# Elongation Factor 1-beta and a Helical Minibinder: A Study in Side-Chain Replacement

The target is elongation factor 1-beta, possibly a single domain of it, and the binder is a 90-residue minibinder. Structures and outcomes alike are computed, not measured at the bench, so whether any design truly binds is unknown.

Target sequence: MGEVIIGFKIYPKAVETDLEQLRGEIGKGLPSQARVHMSRFEPIAFGLNALLMDIIIPEQGELADKVEEIIRSNANVENVEVLSQRRVLKL

Starting binder sequence: PSKEEIKELIIEAYERSGLNPEDFKESLKEVKREYGGELGKEEVVELYNELMDYLFEEIEDSKAYYKFEQVLNDVFHELFDEVEEEEENQ

The two are predicted to dock like this:
Amino acid sequence: MGEVIIGFKIYPKAVETDLEQLRGEIGKGLPSQARVHMSRFEPIAFGLNALLMDIIIPEQGELADKVEEIIRSNANVENVEVLSQRRVLKL
Amino acid sequence: PSKEEIKELIIEAYERSGLNPEDFKESLKEVKREYGGELGKEEVVELYNELMDYLFEEIEDSKAYYKFEQVLNDVFHELFDEVEEEEENQ
């Protein structure tokens, strides 16, 4: 079964949004077939950072849309962009 | 050359690219053509993961990072397929 990595850029609603907490909440809310591969914060304006998250899911069904909806529905998320979708390279 | 020497060649290709992903792609494809045959499947995957970690640390801008990441992923899938075909034809 193949896997894909989707790169999300997640914009918080406010400068005071706790991005460590937001990252944790999103990670916990993911379906069991999904996992966080990498994450970091990226400055986008003075005092405001975006949360980057690479999430691995199996290539099946509507999991990508479900993951995006989970992220978008978080009360502290203003917007989300998908910046990448690529196949996992593995033996 | 060793996996580590090929890794250094690819890092040099990245450095010479001036953050231009098309220049990086051309240089990466050249390294693949010249030296890709020196690698087994396990080494291809190891090298890919090491280079992905390198790019993640080196490229702070997310749009640039994902362009380079896509280039690396595309070329390394081609390389992996070529190495796999060589092993099947032996």

## 1. Phe56 to Leu with Tyr66 to Lys

With Phe56 to Leu and Tyr66 to Lys, the binder's association with the target is predicted to deteriorate plainly, and the starting design remains the incumbent. Phe56, in helix 3, packs against target Met38 and Arg40; Leu56 keeps only Met38, plus the backbone hydrogen bond to Arg40. Tyr66, in helix 4, covers Gly7, Asp54, Leu83 and Ser84 and hydrogen-bonds to Asp54. Lys66 forms a salt bridge with Asp54 but loses the packing on Gly7 and Asp54. Lost aromatic surface may outweigh the new charge pairing, though the two replacements are not separated here.

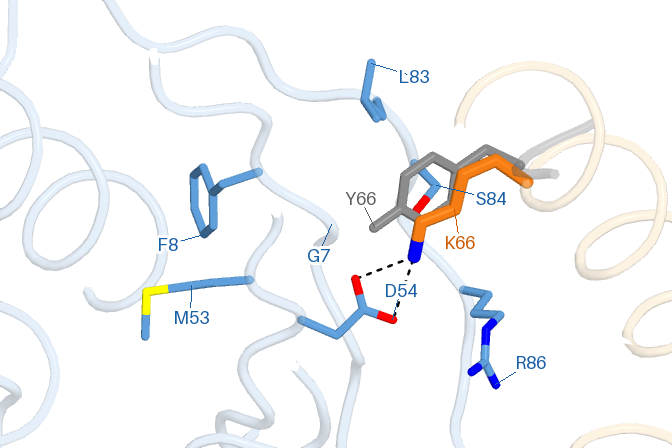
Close-up of Tyr66 to Lys, old side chain gray, new one orange, with target residues including Gly7, Asp54, Leu83 and Ser84 in blue. In every panel, a dashed line is a polar contact in that particular model; the discussion ignores those that don't recur across predictions.

## 2. Lys41 to Pro with Glu69 to Val

Introducing Lys41 to Pro and Glu69 to Val is predicted to raise binding, and this design becomes the incumbent. Residue 41, in helix 3, sits at the fringe of target Leu91 before and after. Glu69, in helix 4, begins with a salt bridge to Arg86, a hydrogen bond to Ser84 and an unfavorable like charge near Asp54. Val69 keeps only the packing on Arg86. Relief from the repulsion by Asp54 may contribute, but the pair shares the credit for now.

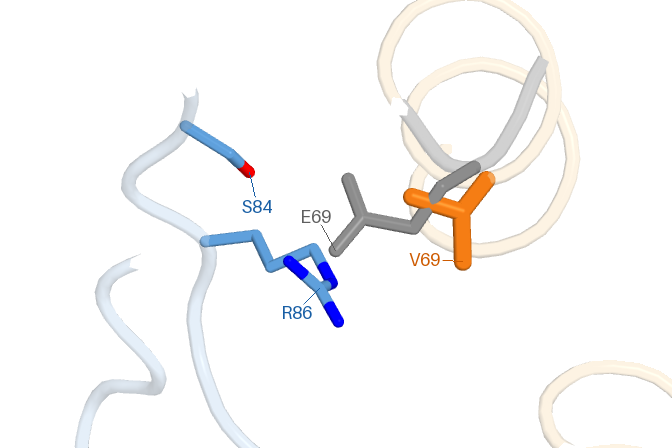
Close-up of Glu69 to Val, with target residues Ser84 and Arg86.

## 3. Val45 to Pro with Tyr48 to Phe

Computationally, the binder carrying Val45 to Pro and Tyr48 to Phe binds far less favorably than the incumbent, which stays in place. Both residues lie in helix 3, facing the target's final residues. Pro45 still meets Leu89 and Lys90 but loses Leu91, as do the binder's Glu42 and Phe80. Phe48 keeps Tyr48's packing on Leu89. Proline lacks the backbone N–H that helices use, and here it falls deeper into the helix than Pro41, so local distortion is a plausible cause, though not an isolated one.

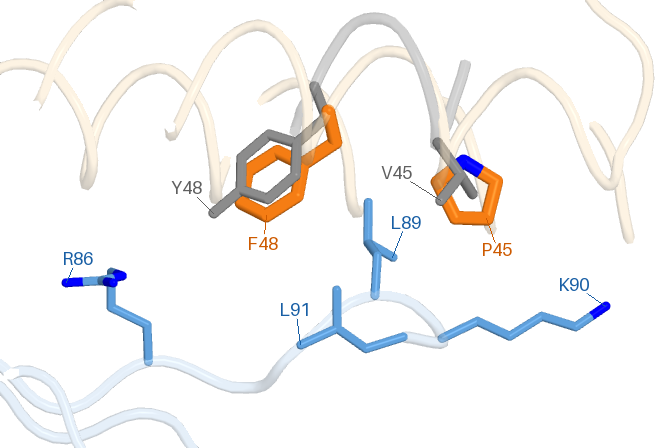
Close-up of Val45 to Pro and Tyr48 to Phe, with target residues Arg86, Leu89, Lys90 and Leu91.

## 4. Glu60 to Pro with Phe76 to Met

With Glu60 to Pro and Phe76 to Met installed, the binder is expected to prove about equivalent, and the incumbent is unchanged. Residue 60 lies in the loop between helices 3 and 4, where its backbone, not its side chain, hydrogen-bonds to target Arg40. Pro60 retains that bond. Residue 76, in helix 4, sits only at the edge of Leu89 in either form. Neither replacement removes a substantial contact, which is consistent with the result.

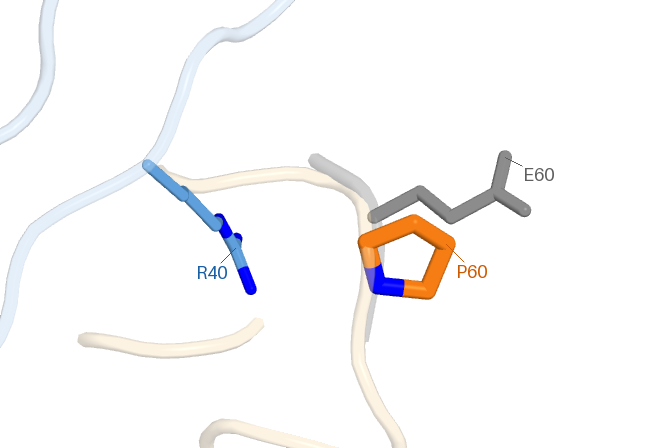
Close-up of Glu60 to Pro, with target residue Arg40.

## 5. Lys32 to Leu

Entry for the Lys32 to Leu design. Predicted verdict: a severely impaired binder, so the incumbent stands. Residue 32, in helix 2, has no steady contact with the target as either lysine or leucine. The changes appear in helix 3 instead: Glu42 leaves Leu91, and Val45 leaves Leu89 and Lys90, while Val44 reaches Leu91 and Ser62 gains a hydrogen bond to Lys9. Exchanging a charged residue for a greasy one may disturb the binder itself, but the contacts do not show how.

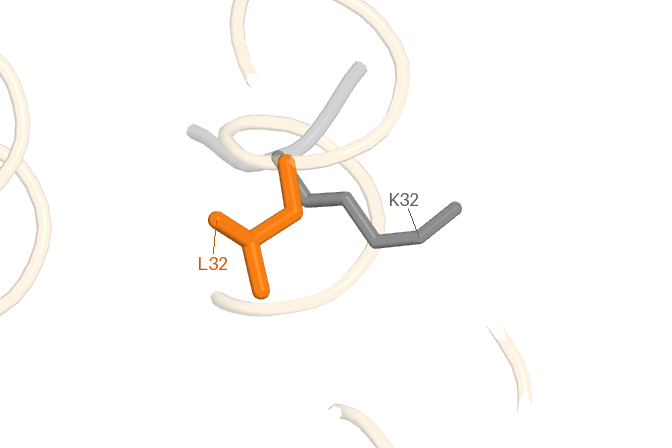
Close-up of Lys32 to Leu, where no target residue is close enough to be drawn.

## 6. Glu84 to Lys

The Glu84 to Lys design is annotated, by prediction, as affinity-preserving: it ranks about level with the incumbent, which is kept. Residue 84 lies late in helix 4 and has no steady contact with the target before or after. Even a full reversal of charge matters little here, presumably because the side chain is remote from the interface.

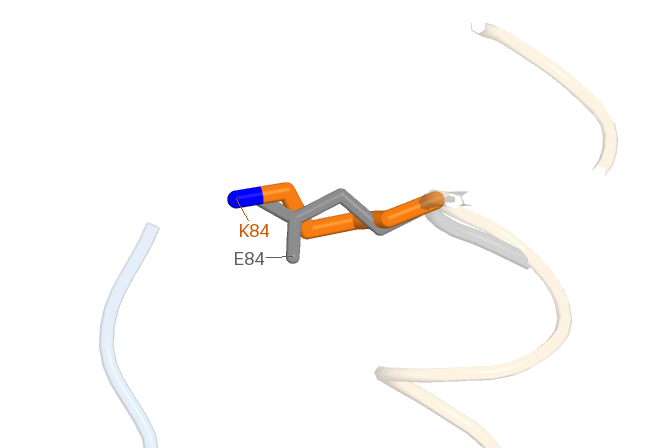
Close-up of Glu84 to Lys, where no target residue is close enough to be drawn.

## 7. Tyr48 to Met

With Tyr48 to Met, the association of this binder with the target is predicted to deteriorate sharply, and the incumbent remains. Tyr48, in helix 3, packs on target Leu89; Met48 makes no steady contact at all. Nearby, Val45 loses Lys90 and Met52 loses His37. Methionine is hydrophobic but lacks the broad, flat face of an aromatic ring, which may be what Leu89 needs at this point.

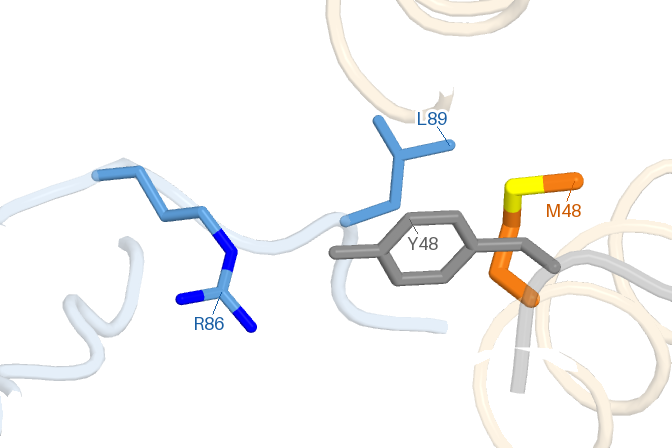
Close-up of Tyr48 to Met, with target residues Arg86 and Leu89.

## 8. Tyr66 to Asp

Introducing Tyr66 to Asp is predicted to lower binding greatly, leaving the incumbent in place. In the incumbent, Tyr66 packs against Gly7, Leu52, Asp54, Leu83 and Ser84 and hydrogen-bonds to Asp54. The model cannot place the Asp66 design reliably on the target, so no replacement contacts can be compared. Aspartate offers no aromatic surface and would bring a second negative charge toward Asp54, a likely reason for the loss.

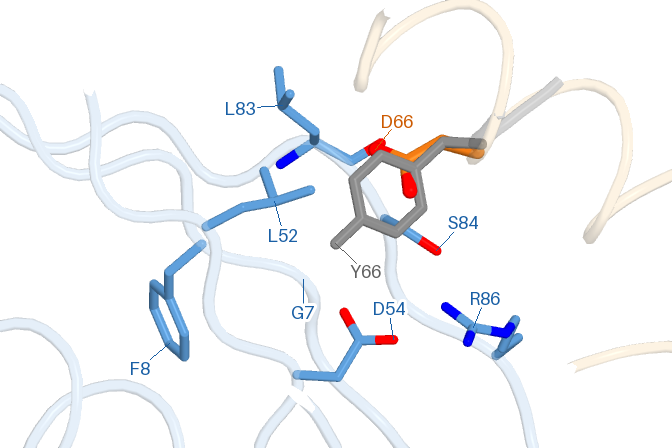
Close-up of Tyr66 to Asp, the variant laid onto the earlier design's pose, with target residues including Gly7, Leu52, Asp54 and Leu83.

## 9. Ser62 to Arg

Computationally, the binder carrying Ser62 to Arg binds far less favorably than the incumbent, which is retained. Ser62, in helix 4, is small and polar: its backbone and side chain both hydrogen-bond to target Glu42, and it packs on Leu52. With Arg62, the predicted arrangement of the two proteins is too uncertain to interpret contact by contact. Arginine could pair with Glu42 in principle, but its much greater bulk may not fit where serine does.

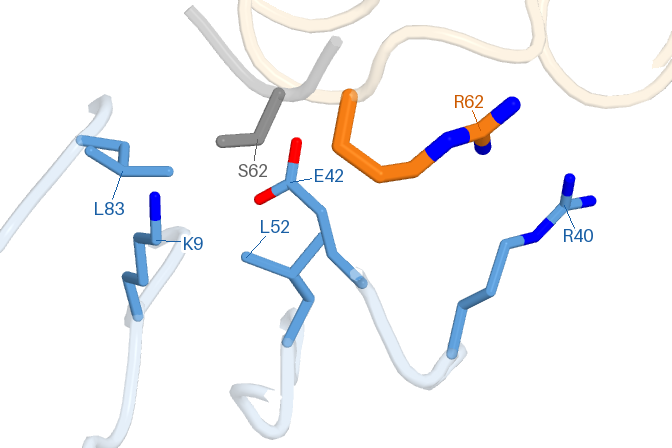
Close-up of Ser62 to Arg, with target residues Lys9, Arg40, Glu42, Leu52 and Leu83.

## 10. Glu42 to Asp with Glu60 to Ala

With Glu42 to Asp and Glu60 to Ala installed, the binder is expected to prove plainly inferior, so the incumbent stays. The binder's Glu42, in helix 3, packs on target Leu91; the shorter Asp42 has no steady contact. Ala60 preserves the backbone hydrogen bond to Arg40, and Met52 gains packing on Met38. The lost reach toward Leu91 is the likelier cause, although the two replacements are tested together.

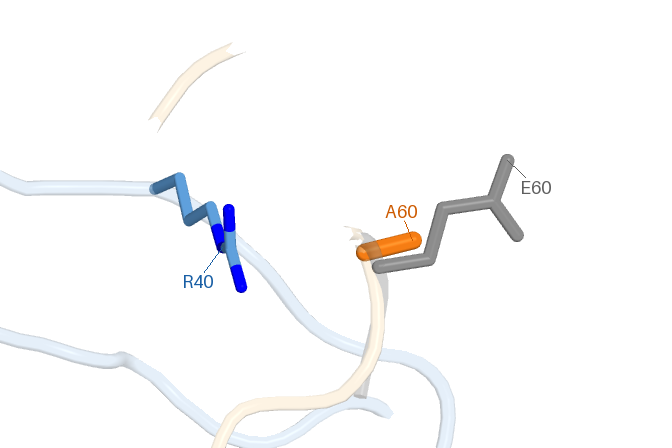
Close-up of Glu60 to Ala, with target residue Arg40.

## 11. His77 to Leu

Entry for the His77 to Leu design. Predicted verdict: a plainly impaired binder, with the incumbent carried forward. His77, in helix 4, hydrogen-bonds to both the side chain and the backbone of target Arg87 and packs on Arg87 and Leu89. Leu77 keeps only the packing on Arg87. A leucine side chain cannot hydrogen-bond, which probably accounts for much of the loss.

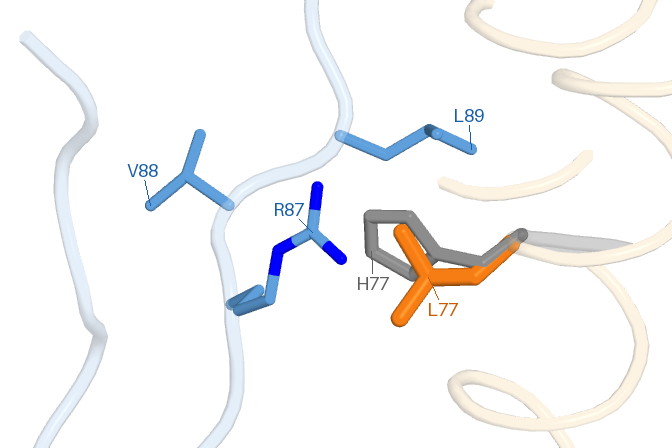
Close-up of His77 to Leu, with target residues Arg87, Val88 and Leu89.

## 12. Phe56 to Asn with Asp61 to His

The design with Phe56 to Asn and Asp61 to His is annotated, by prediction, as plainly affinity-lowering, and the incumbent holds. Phe56 packs on Met38, Ser39 and Arg40, with a backbone hydrogen bond to Arg40; Asn56 keeps only Met38. In the loop, His61 removes Asp61's like charge near target Glu42 but gains little contact. The small, polar asparagine may suit this packing site poorly, though neither replacement is isolated.

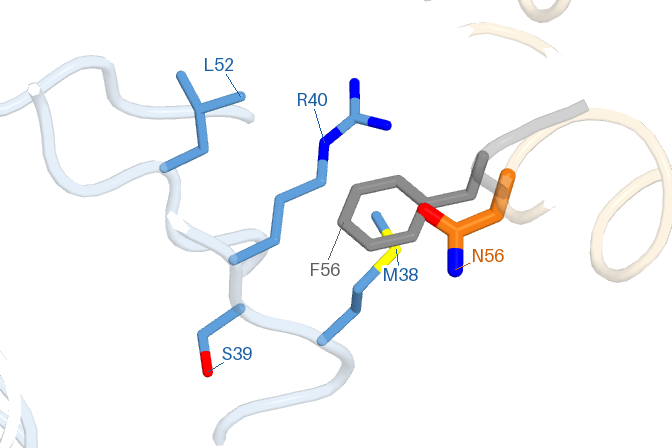
Close-up of Phe56 to Asn, with target residues Met38, Ser39, Arg40 and Leu52.

## 13. Glu60 to Asn with His77 to Glu

With Glu60 to Asn and His77 to Glu, association with the target is predicted to deteriorate greatly, and the incumbent remains. Asn60 keeps the loop's backbone hydrogen bond to Arg40. Glu77 forms a salt bridge with Arg87 but gives up His77's hydrogen bonds there and its packing on Leu89. One charge pairing apparently does not replace histidine's mixed contacts, if residue 77 is indeed the cause.

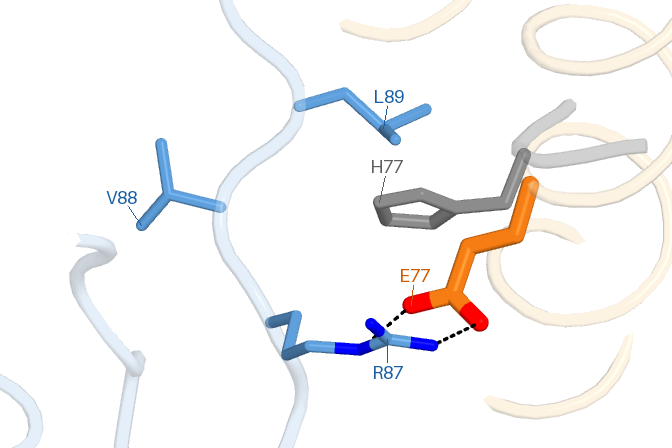
Close-up of His77 to Glu, with target residues Arg87, Val88 and Leu89.

## 14. Phe56 to Leu

Introducing Phe56 to Leu alone is predicted to leave binding about intact, with no change of incumbent. Leu56 still packs on Met38 and Arg40 and keeps the backbone hydrogen bond to Arg40, losing only Ser39. Another hydrophobic side chain seems adequate here. This casts suspicion on Tyr66 to Lys in the first design, though the surrounding sequence has since changed.

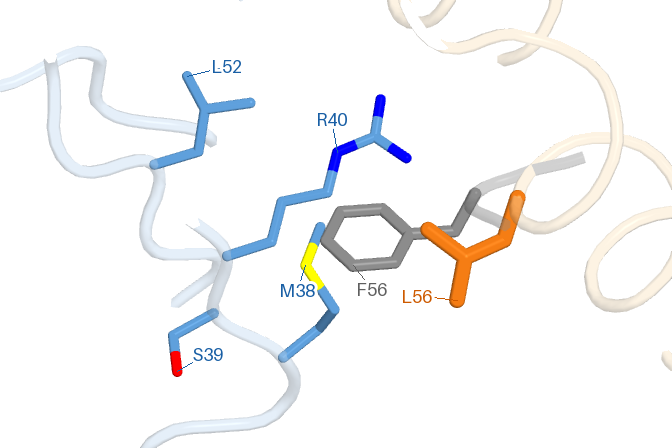
Close-up of Phe56 to Leu, with target residues Met38, Ser39, Arg40 and Leu52.

## 15. Ser27 to Glu

Computationally, the binder carrying Ser27 to Glu binds comparably to the incumbent, which is kept. Residue 27, in helix 2, has no steady contact with the target in either form. The added negative charge probably lies too far from the interface to matter.

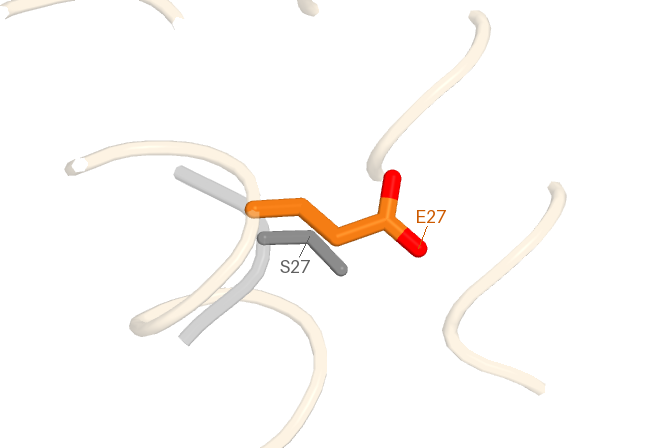
Close-up of Ser27 to Glu, where no target residue is close enough to be drawn.

## 16. Val69 to Glu

With Val69 to Glu installed, the binder is expected to prove far inferior, and the incumbent stays. This restores the original residue while retaining Pro41. Glu69 regains its salt bridge with Arg86 and hydrogen bond to Ser84, yet the prediction favors valine, which merely packs on Arg86. The contacts do not explain so large a loss. The comparison does isolate valine's benefit in the presence of Pro41.

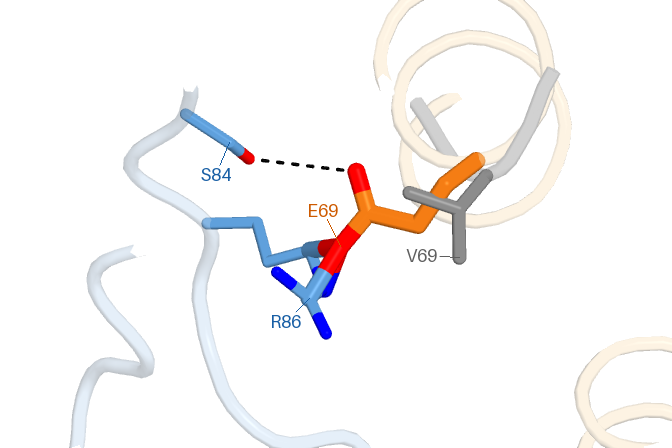
Close-up of Val69 to Glu, with target residues Ser84 and Arg86.

## 17. Met52 to Glu

Entry for the Met52 to Glu design. Predicted verdict: an improved binder, which becomes the incumbent. Met52, in helix 3, packs on target His37. Glu52 hydrogen-bonds to His37, packs on Met38 and forms a salt bridge with Arg86. Its negative charge complements the arginine, a likely source of the gain.

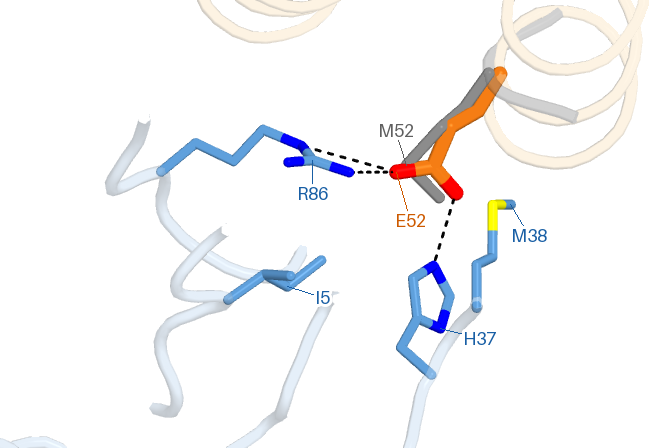
Close-up of Met52 to Glu, with target residues Ile5, His37, Met38 and Arg86.

## The final design and its lessons

The best design carries Lys41 to Pro, Met52 to Glu and Glu69 to Val, and is predicted to be far better than the start.

Final binder sequence: PSKEEIKELIIEAYERSGLNPEDFKESLKEVKREYGGELGPEEVVELYNELEDYLFEEIEDSKAYYKFVQVLNDVFHELFDEVEEEEENQ

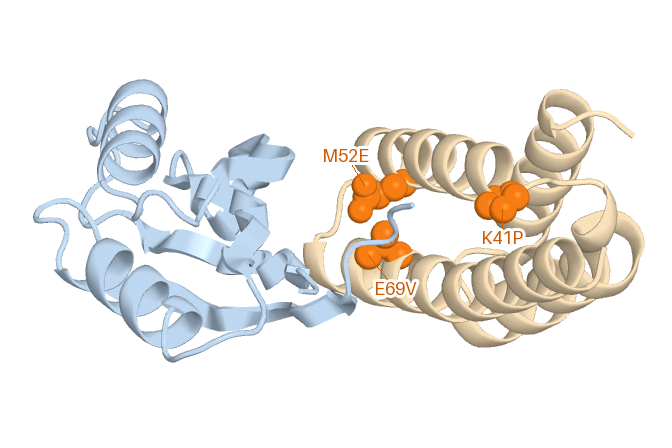
The whole final complex, target pale blue and binder pale orange, with the side chains that differ from the start as orange spheres.

The predictions favor an aromatic, hydrogen-bonding Tyr66 against Gly7, Leu52, Asp54, Leu83 and Ser84; neither lysine nor aspartate serves, though lysine is tested only alongside another change. Tyr48 should stay aromatic to cover Leu89: methionine fails, while phenylalanine keeps the contact but is never tested alone. His77 should both hydrogen-bond to Arg87 and pack on Leu89. Position 62 wants a small, polar residue beside Glu42, not a bulky arginine.

Position 56 accepts phenylalanine or leucine; asparagine looks unsuitable, with some doubt. Arg86 favors glutamate at position 52 but valine at 69, so a salt bridge is not automatically a gain. At position 42, glutamate's reach to Leu91 appears useful. In the loop, position 60 seems tolerant because its backbone makes the contact.

What to avoid is proline at position 45, with less certainty because it is tested in a pair, and the assumption that distance means freedom: positions 27 and 84 tolerate change, but Lys32 does not. The separate value of Pro41 remains unresolved.